The target is a YD repeat-containing protein from Dermacoccaceae.

Target sequence: MRQKMTAPVGGVMTDEVGAVTGDLEVWLEDKTVRTTYAGSTDTYTVTGSPLTEEASLEQVVGHLRRDPGADESGNARSVDVRDLGVQI

Starting binder: SPKDKELVAVVSIKNGRPNLILVPSEKSPGSPLLEVQNSTPEQLEKFLETNTVKELIKEYKGVKIILQ

Computed backbone of the complex, before any changes:
């Protein structure tokens, strides 16, 4: 199953190409979070995969679509799954 | 998308890392067709070799790379 989302302005970080922006499709392959530009055949691994704990696709997408804000220089931060499952 | 124009790849450095946007003209940098951020040079090379980018380039005369 794939879920559609729009990346936050800083993008979703991937191991292959860096942070990708715009409209994405996201899915799980076991504990590996995968993504693609909507309508594309190229697929990427969201940085932080494999997940250390089980998560639903809905939980992953909910995490990835949040806007983490900008850094101190005003550059938009990217999101990934390195911190998914970390409790504070 | 005009087939008589080159697709423009604008590469810039932010926080010591390259970013790349693909835009239909140098005059439209605020509306990228595709964008990758916080990449490495190797990641940018891989991005430009993706089928997504190759298919997009076919709608144009070619690709022009600009460094900022």

All structures and effects on binding were computed, not measured, and are best read as plausible guesses.

The first mutant, E35M with N38I, was a far poorer predicted binder than the starting design. E35, in the binder's third strand, had rested against target T21 and made a backbone hydrogen bond to target Y37, while loop residue N38 had touched target M13. With both made hydrophobic, the binder could not be placed reliably.

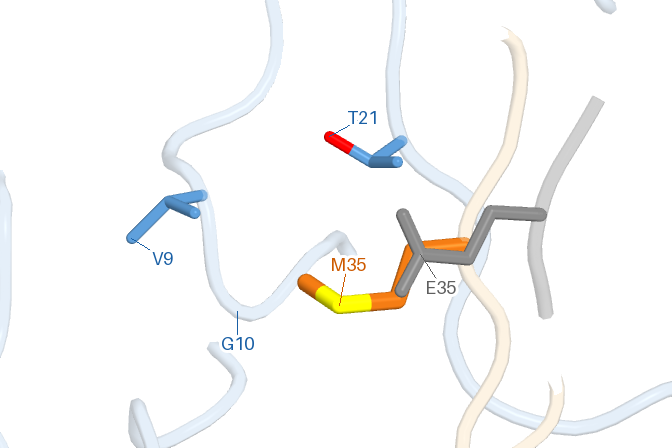
E35M is shown near target V9, G10 and T21, with the old side chain gray, the new one orange and target residues blue. Dashes in these pictures mark polar contacts in a single prediction; only those that persist from model to model count as bonds in the text.

Combining L34K, E35R and F47I was computed to be highly unfavorable, and no dependable complex emerged. Strand residue L34 and first-helix residue F47 had both lain against target Y37. Adding positive charges while shrinking F47 may have spoiled this hydrophobic cluster.

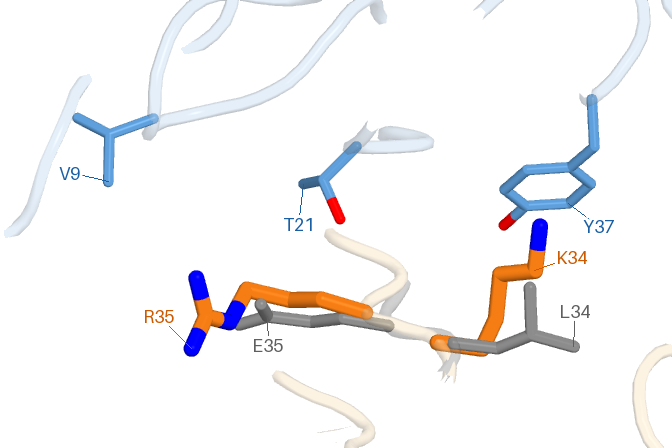
E35R and L34K are overlaid on the earlier pose, with target V9, T21 and Y37.

F47R alone was expected to reduce affinity sharply, leaving the binding mode uncertain. The phenylalanine had packed against target V17 and Y37, surfaces that presumably suited a nonpolar ring much better than a charged group needing water.

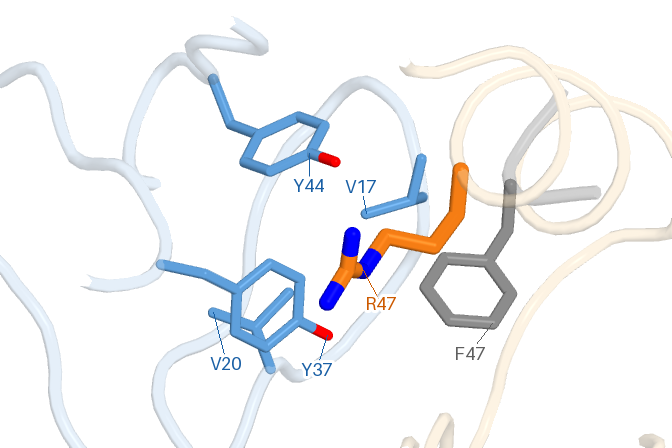
F47R is overlaid on the earlier pose, with target V17, V20, Y37 and Y44.

With the loop substitutions S31N and T50S, the modelled interface improved, and this mutant became the best design so far. Position 31 had no consistent target contact before or after. T50 had packed against target D42, whereas the smaller serine only grazed target D42 and Y44. These contacts did not explain the gain.

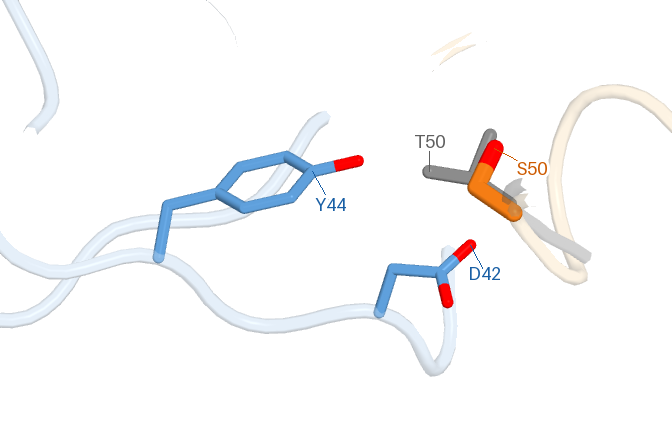
T50S is shown with target D42 and Y44.

Q37K, in the third strand, gave a much better predicted binder and was carried forward. Like the glutamine, the lysine hydrogen-bonded to the backbone of target V9, paired its own backbone with target A19 and touched target T21. It also packed against target G10, and binder V36 gained contact with target G18. Lysine's long, flexible chain probably suited this loop because it could lie along the surface while still donating a hydrogen bond.

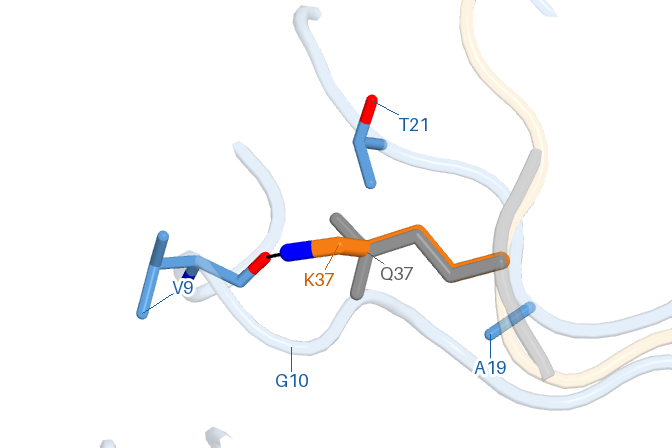
Q37K is shown with target V9, G10, A19 and T21.

Together, V23A, S25D and T52I were computed to be favorable, and all were kept. Only position 52, in the second helix, consistently met the target. Isoleucine gave up threonine's side-chain hydrogen bonds to target S40 and D42, but retained the packing on the former and the backbone bond to the latter, and reached target Y37. Binder E35 also gained a backbone bond to target T21, and binder S50 and N51 engaged target D42 more fully. Extending the hydrophobic cluster may have helped, although T52I was not tested alone.

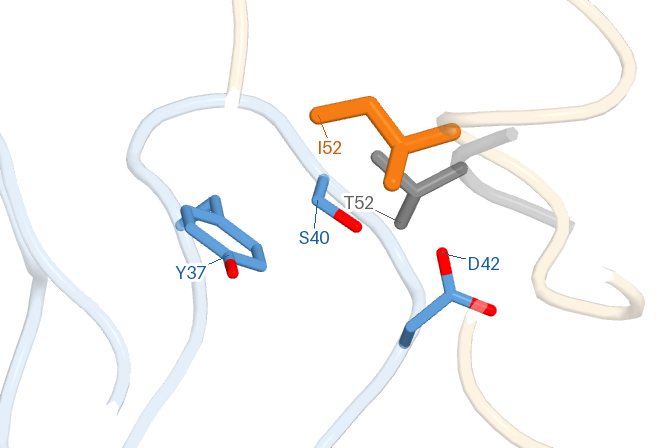
T52I is shown with target Y37, S40 and D42.

The modelled interaction became much weaker with K14Q, E35D and I52T, and no clear arrangement was found. First-strand residue K14 had touched target N75, and E35 had hydrogen-bonded to target T21. The shorter aspartate might have fallen short of that partner, while threonine at 52 probably forfeited the packing against target Y37.

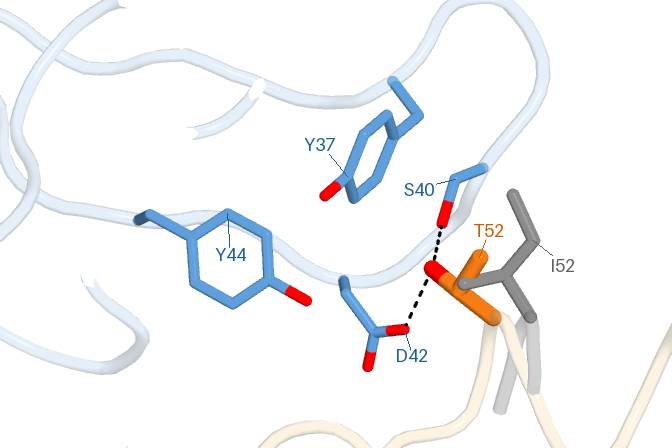
I52T is shown with target Y37, S40, D42 and Y44.

A mutant carrying N15R, E35D and N51G was a far poorer predicted binder, with no settled position on the target. Each replaced side chain had made hydrogen bonds: loop residue N15 to target D71, E35 to target T21, and second-helix residue N51 to target T41 and D42. Disrupting any of these could have mattered, and glycine may also have loosened the helix.

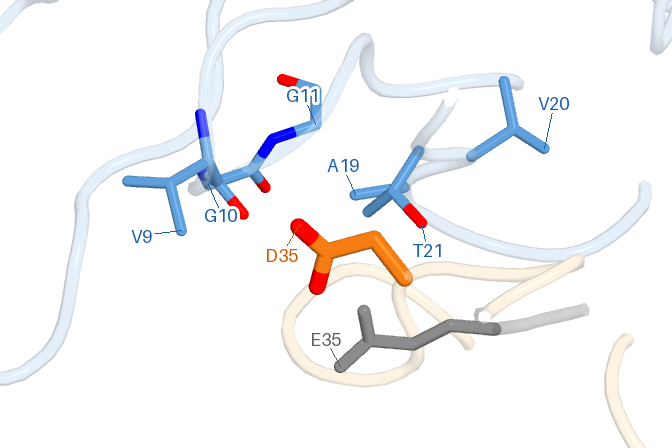
E35D is overlaid on the earlier pose, with target V9 to G11 and A19 to T21.

P2N left predicted affinity essentially unchanged and was not adopted. Neither residue at this loop position made lasting contact with the target, consistent with the neutral result.

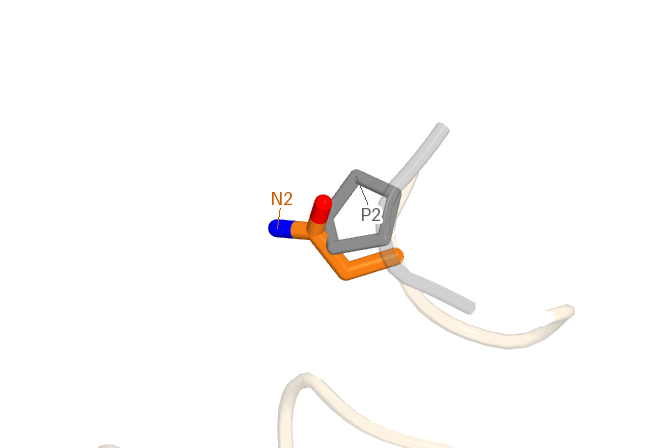
P2N is shown with no target residue near enough to draw.

Introducing K37R, Q43E, F47Y and S50G made the modelled interface deteriorate severely, until its geometry was uncertain. Q43, in the first helix, had hydrogen-bonded to the backbone of target D15, and glutamate lacks glutamine's donor group. The other substitutions could equally have disturbed K37 beside target G10, F47 against target V17 and Y37, or S50 against target D42.

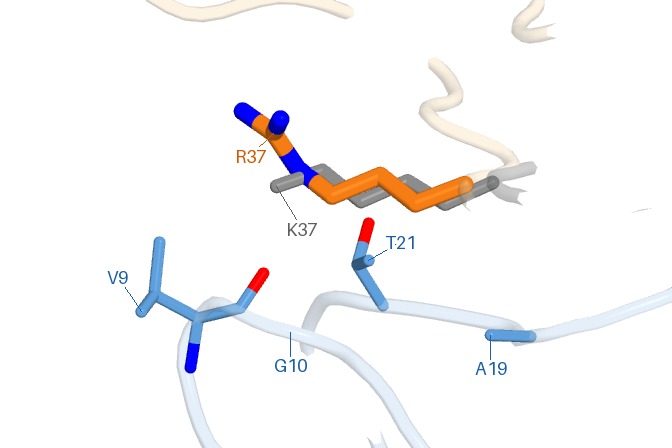
K37R is overlaid on the earlier pose, with target V9, G10, A19 and T21.

E6P, V11F, K14I and P29I were jointly expected to enhance affinity, and all entered the best design so far. Isoleucine at 14 packed against target N75, as lysine had. Loop positions 6 and 29 and first-strand position 11 had no regular contact in either design. The contacts offered no explanation, though an effect on the binder's own fold was possible.

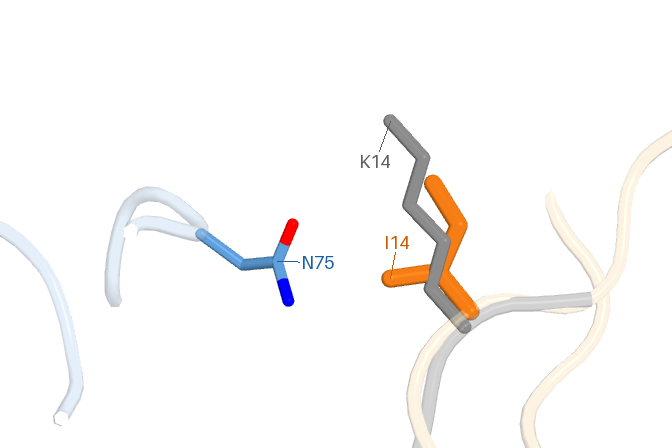
K14I is shown with target N75.

The set E35Q, V36T, K37F and Q43M was computed to be strongly unfavorable. Q35 kept its hydrogen bonds but stopped packing against target T21, and T36 exchanged valine's packing for bonds to the backbone of target V17 and A19. F37 lost the bond to target V9 and the contact with target G10. M43 packed more widely but could not bond to the backbone of target T14 and D15 as glutamine had, and binder S39 lost its bond to target V17. The new contacts apparently failed to replace the original polar anchors.

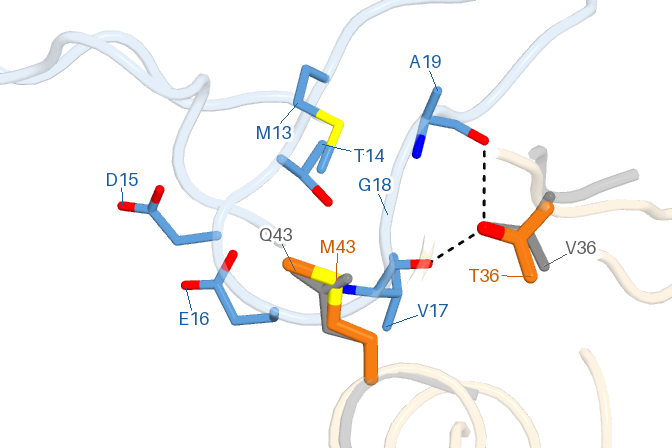
Q43M and V36T are shown with target M13 to A19.

With N15R, K37Y, Q43F and K46Y, the modelled interaction grew far weaker and had no reliable structure. N15 had bonded to target D71, and first-helix residue K46 had leaned on target E16 and V17. Bulky rings at 37 and 43 probably could not reproduce the bonds to the target backbone, though no single cause was isolated.

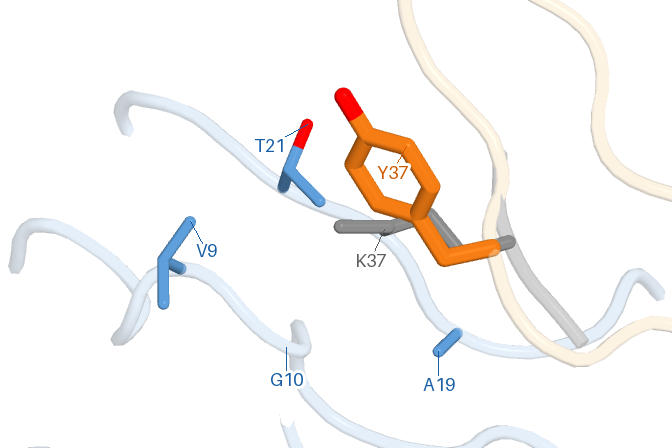
K37Y is overlaid on the earlier pose, with target V9, G10, A19 and T21.

Q43L by itself produced a much poorer predicted binder that could not be positioned with confidence. The glutamine had packed against target E16 and V17 while bonding to the backbone of target T14 and D15. Leucine offers similar bulk but no side-chain hydrogen bonds, suggesting that the amide was what mattered.

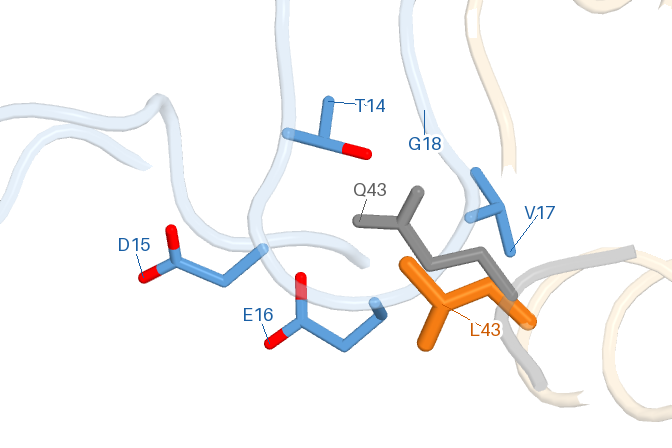
Q43L is shown with target T14 to G18.

E35M, N38Y and S50F together were expected to reduce affinity greatly, and the complex became ill defined. Methionine presumably could not replace the bond from E35 to target T21. N38 had only brushed target M13, G18 and A76, and S50 had sat against target D42, so large rings may have crowded these loop sites.

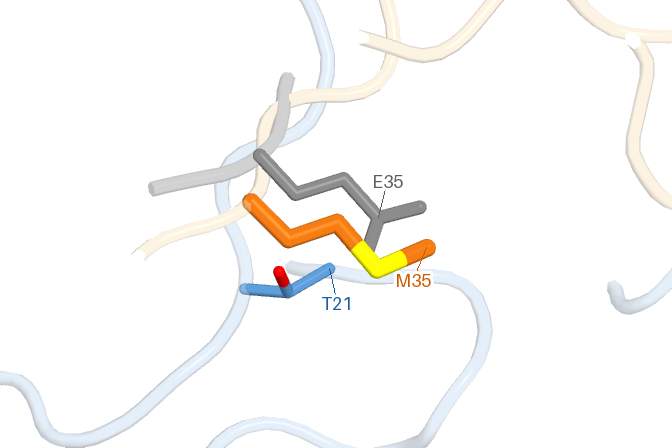
E35M is shown with target T21.

The modelled interface deteriorated markedly with N15H, N38L, S39H and Q43H. H15 bonded to target N75 instead of D71, and L38 merely skimmed target V17. H39 traded serine's bond to the backbone of target V17 for packing against target M13, while H43 kept the bond to target D15 but not T14. Elsewhere, binder S50 gained a bond to target Y44, but I14 lost touch with target N75 and E35 with target T21. The lost hydrogen bonds may have outweighed the new ones.

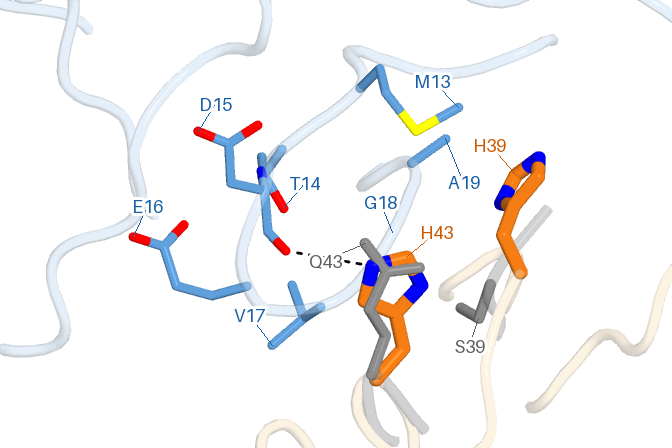
Q43H and S39H are shown with target M13 to A19.

Combining L34F, K46M and S50V was computed to be very unfavorable. F34 still packed against target Y37, and V50 reached target Y44 as well as D42. However, M46 scarcely met target E16 and V17, and binder I14 lost contact with target N75. Removing a positive charge beside target E16 may have contributed, but these modest changes did not fully explain so large an effect.

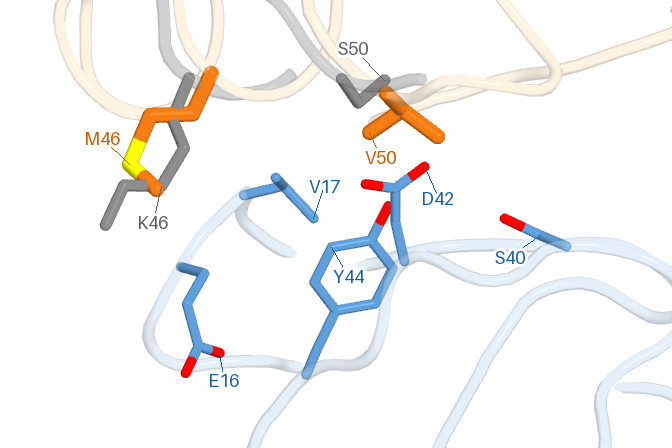
S50V and K46M are shown with target E16, V17, S40, D42 and Y44.

L34G, K46E and I52F made the modelled interaction much weaker. F52 preserved isoleucine's contacts, but glycine at 34 gave up most of the packing against target Y37. E46 stayed against target V17 while losing target E16, plausibly through charge repulsion. Binder I14, N15 and V36 also lost their respective contacts with target N75, D71 and G18.

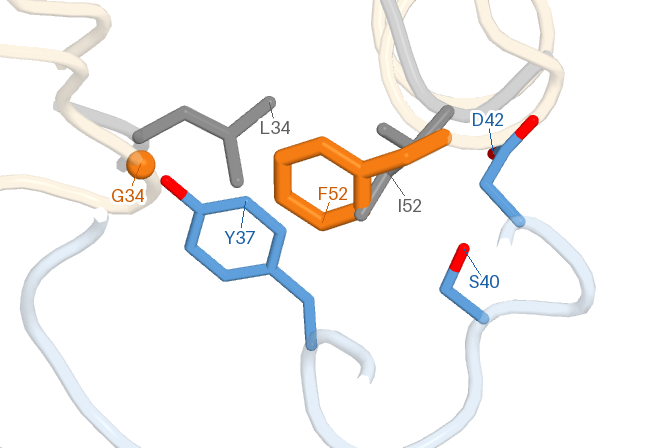
I52F and L34G are shown with target Y37, S40 and D42.

The best design overall, a far better predicted binder than the start, carried E6P, V11F, K14I, V23A, S25D, P29I, S31N, Q37K, T50S and T52I, and its interface was modelled with confidence.

Final binder: SPKDKPLVAVFSIINGRPNLILAPDEKSIGNPLLEVKNSTPEQLEKFLESNIVKELIKEYKGVKIILQ

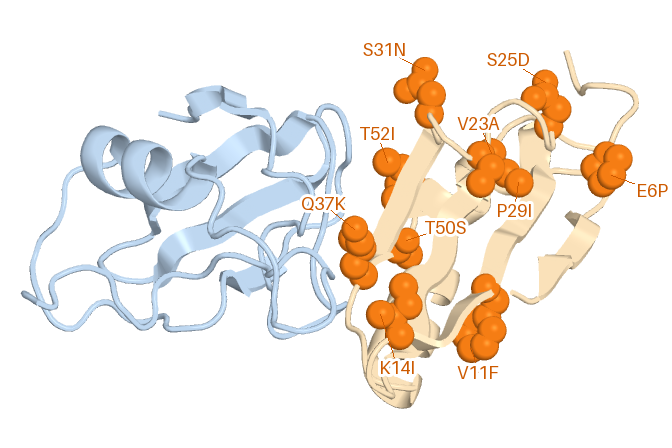
The whole final complex is shown with the target pale blue, the binder pale orange and side chains that differ from the start as orange spheres.

For this target, the predictions favored polar side chains that reached exposed loop backbone: binder K37 to target V9, S39 to target V17, and Q43 to target T14 and D15. Single substitutions supported lysine over glutamine at 37 and glutamine over leucine at 43. The predictions also favored hydrophobic packing around target Y37 from binder L34, F47 and I52, with V36 and F47 covering target V17.

Other preferences rested on combined substitutions and were less certain: binder E35 bonding to target T21, K46 beside target E16, N15 bonding to target D71, and a small S50 with N51 at target D42. The clearest things to avoid were arginine at 47 and leucine at 43. Mutants that replaced E35, placed an aromatic ring at 37 or removed the positive charge at 46 were also consistently poorer predicted binders, although each carried other substitutions too.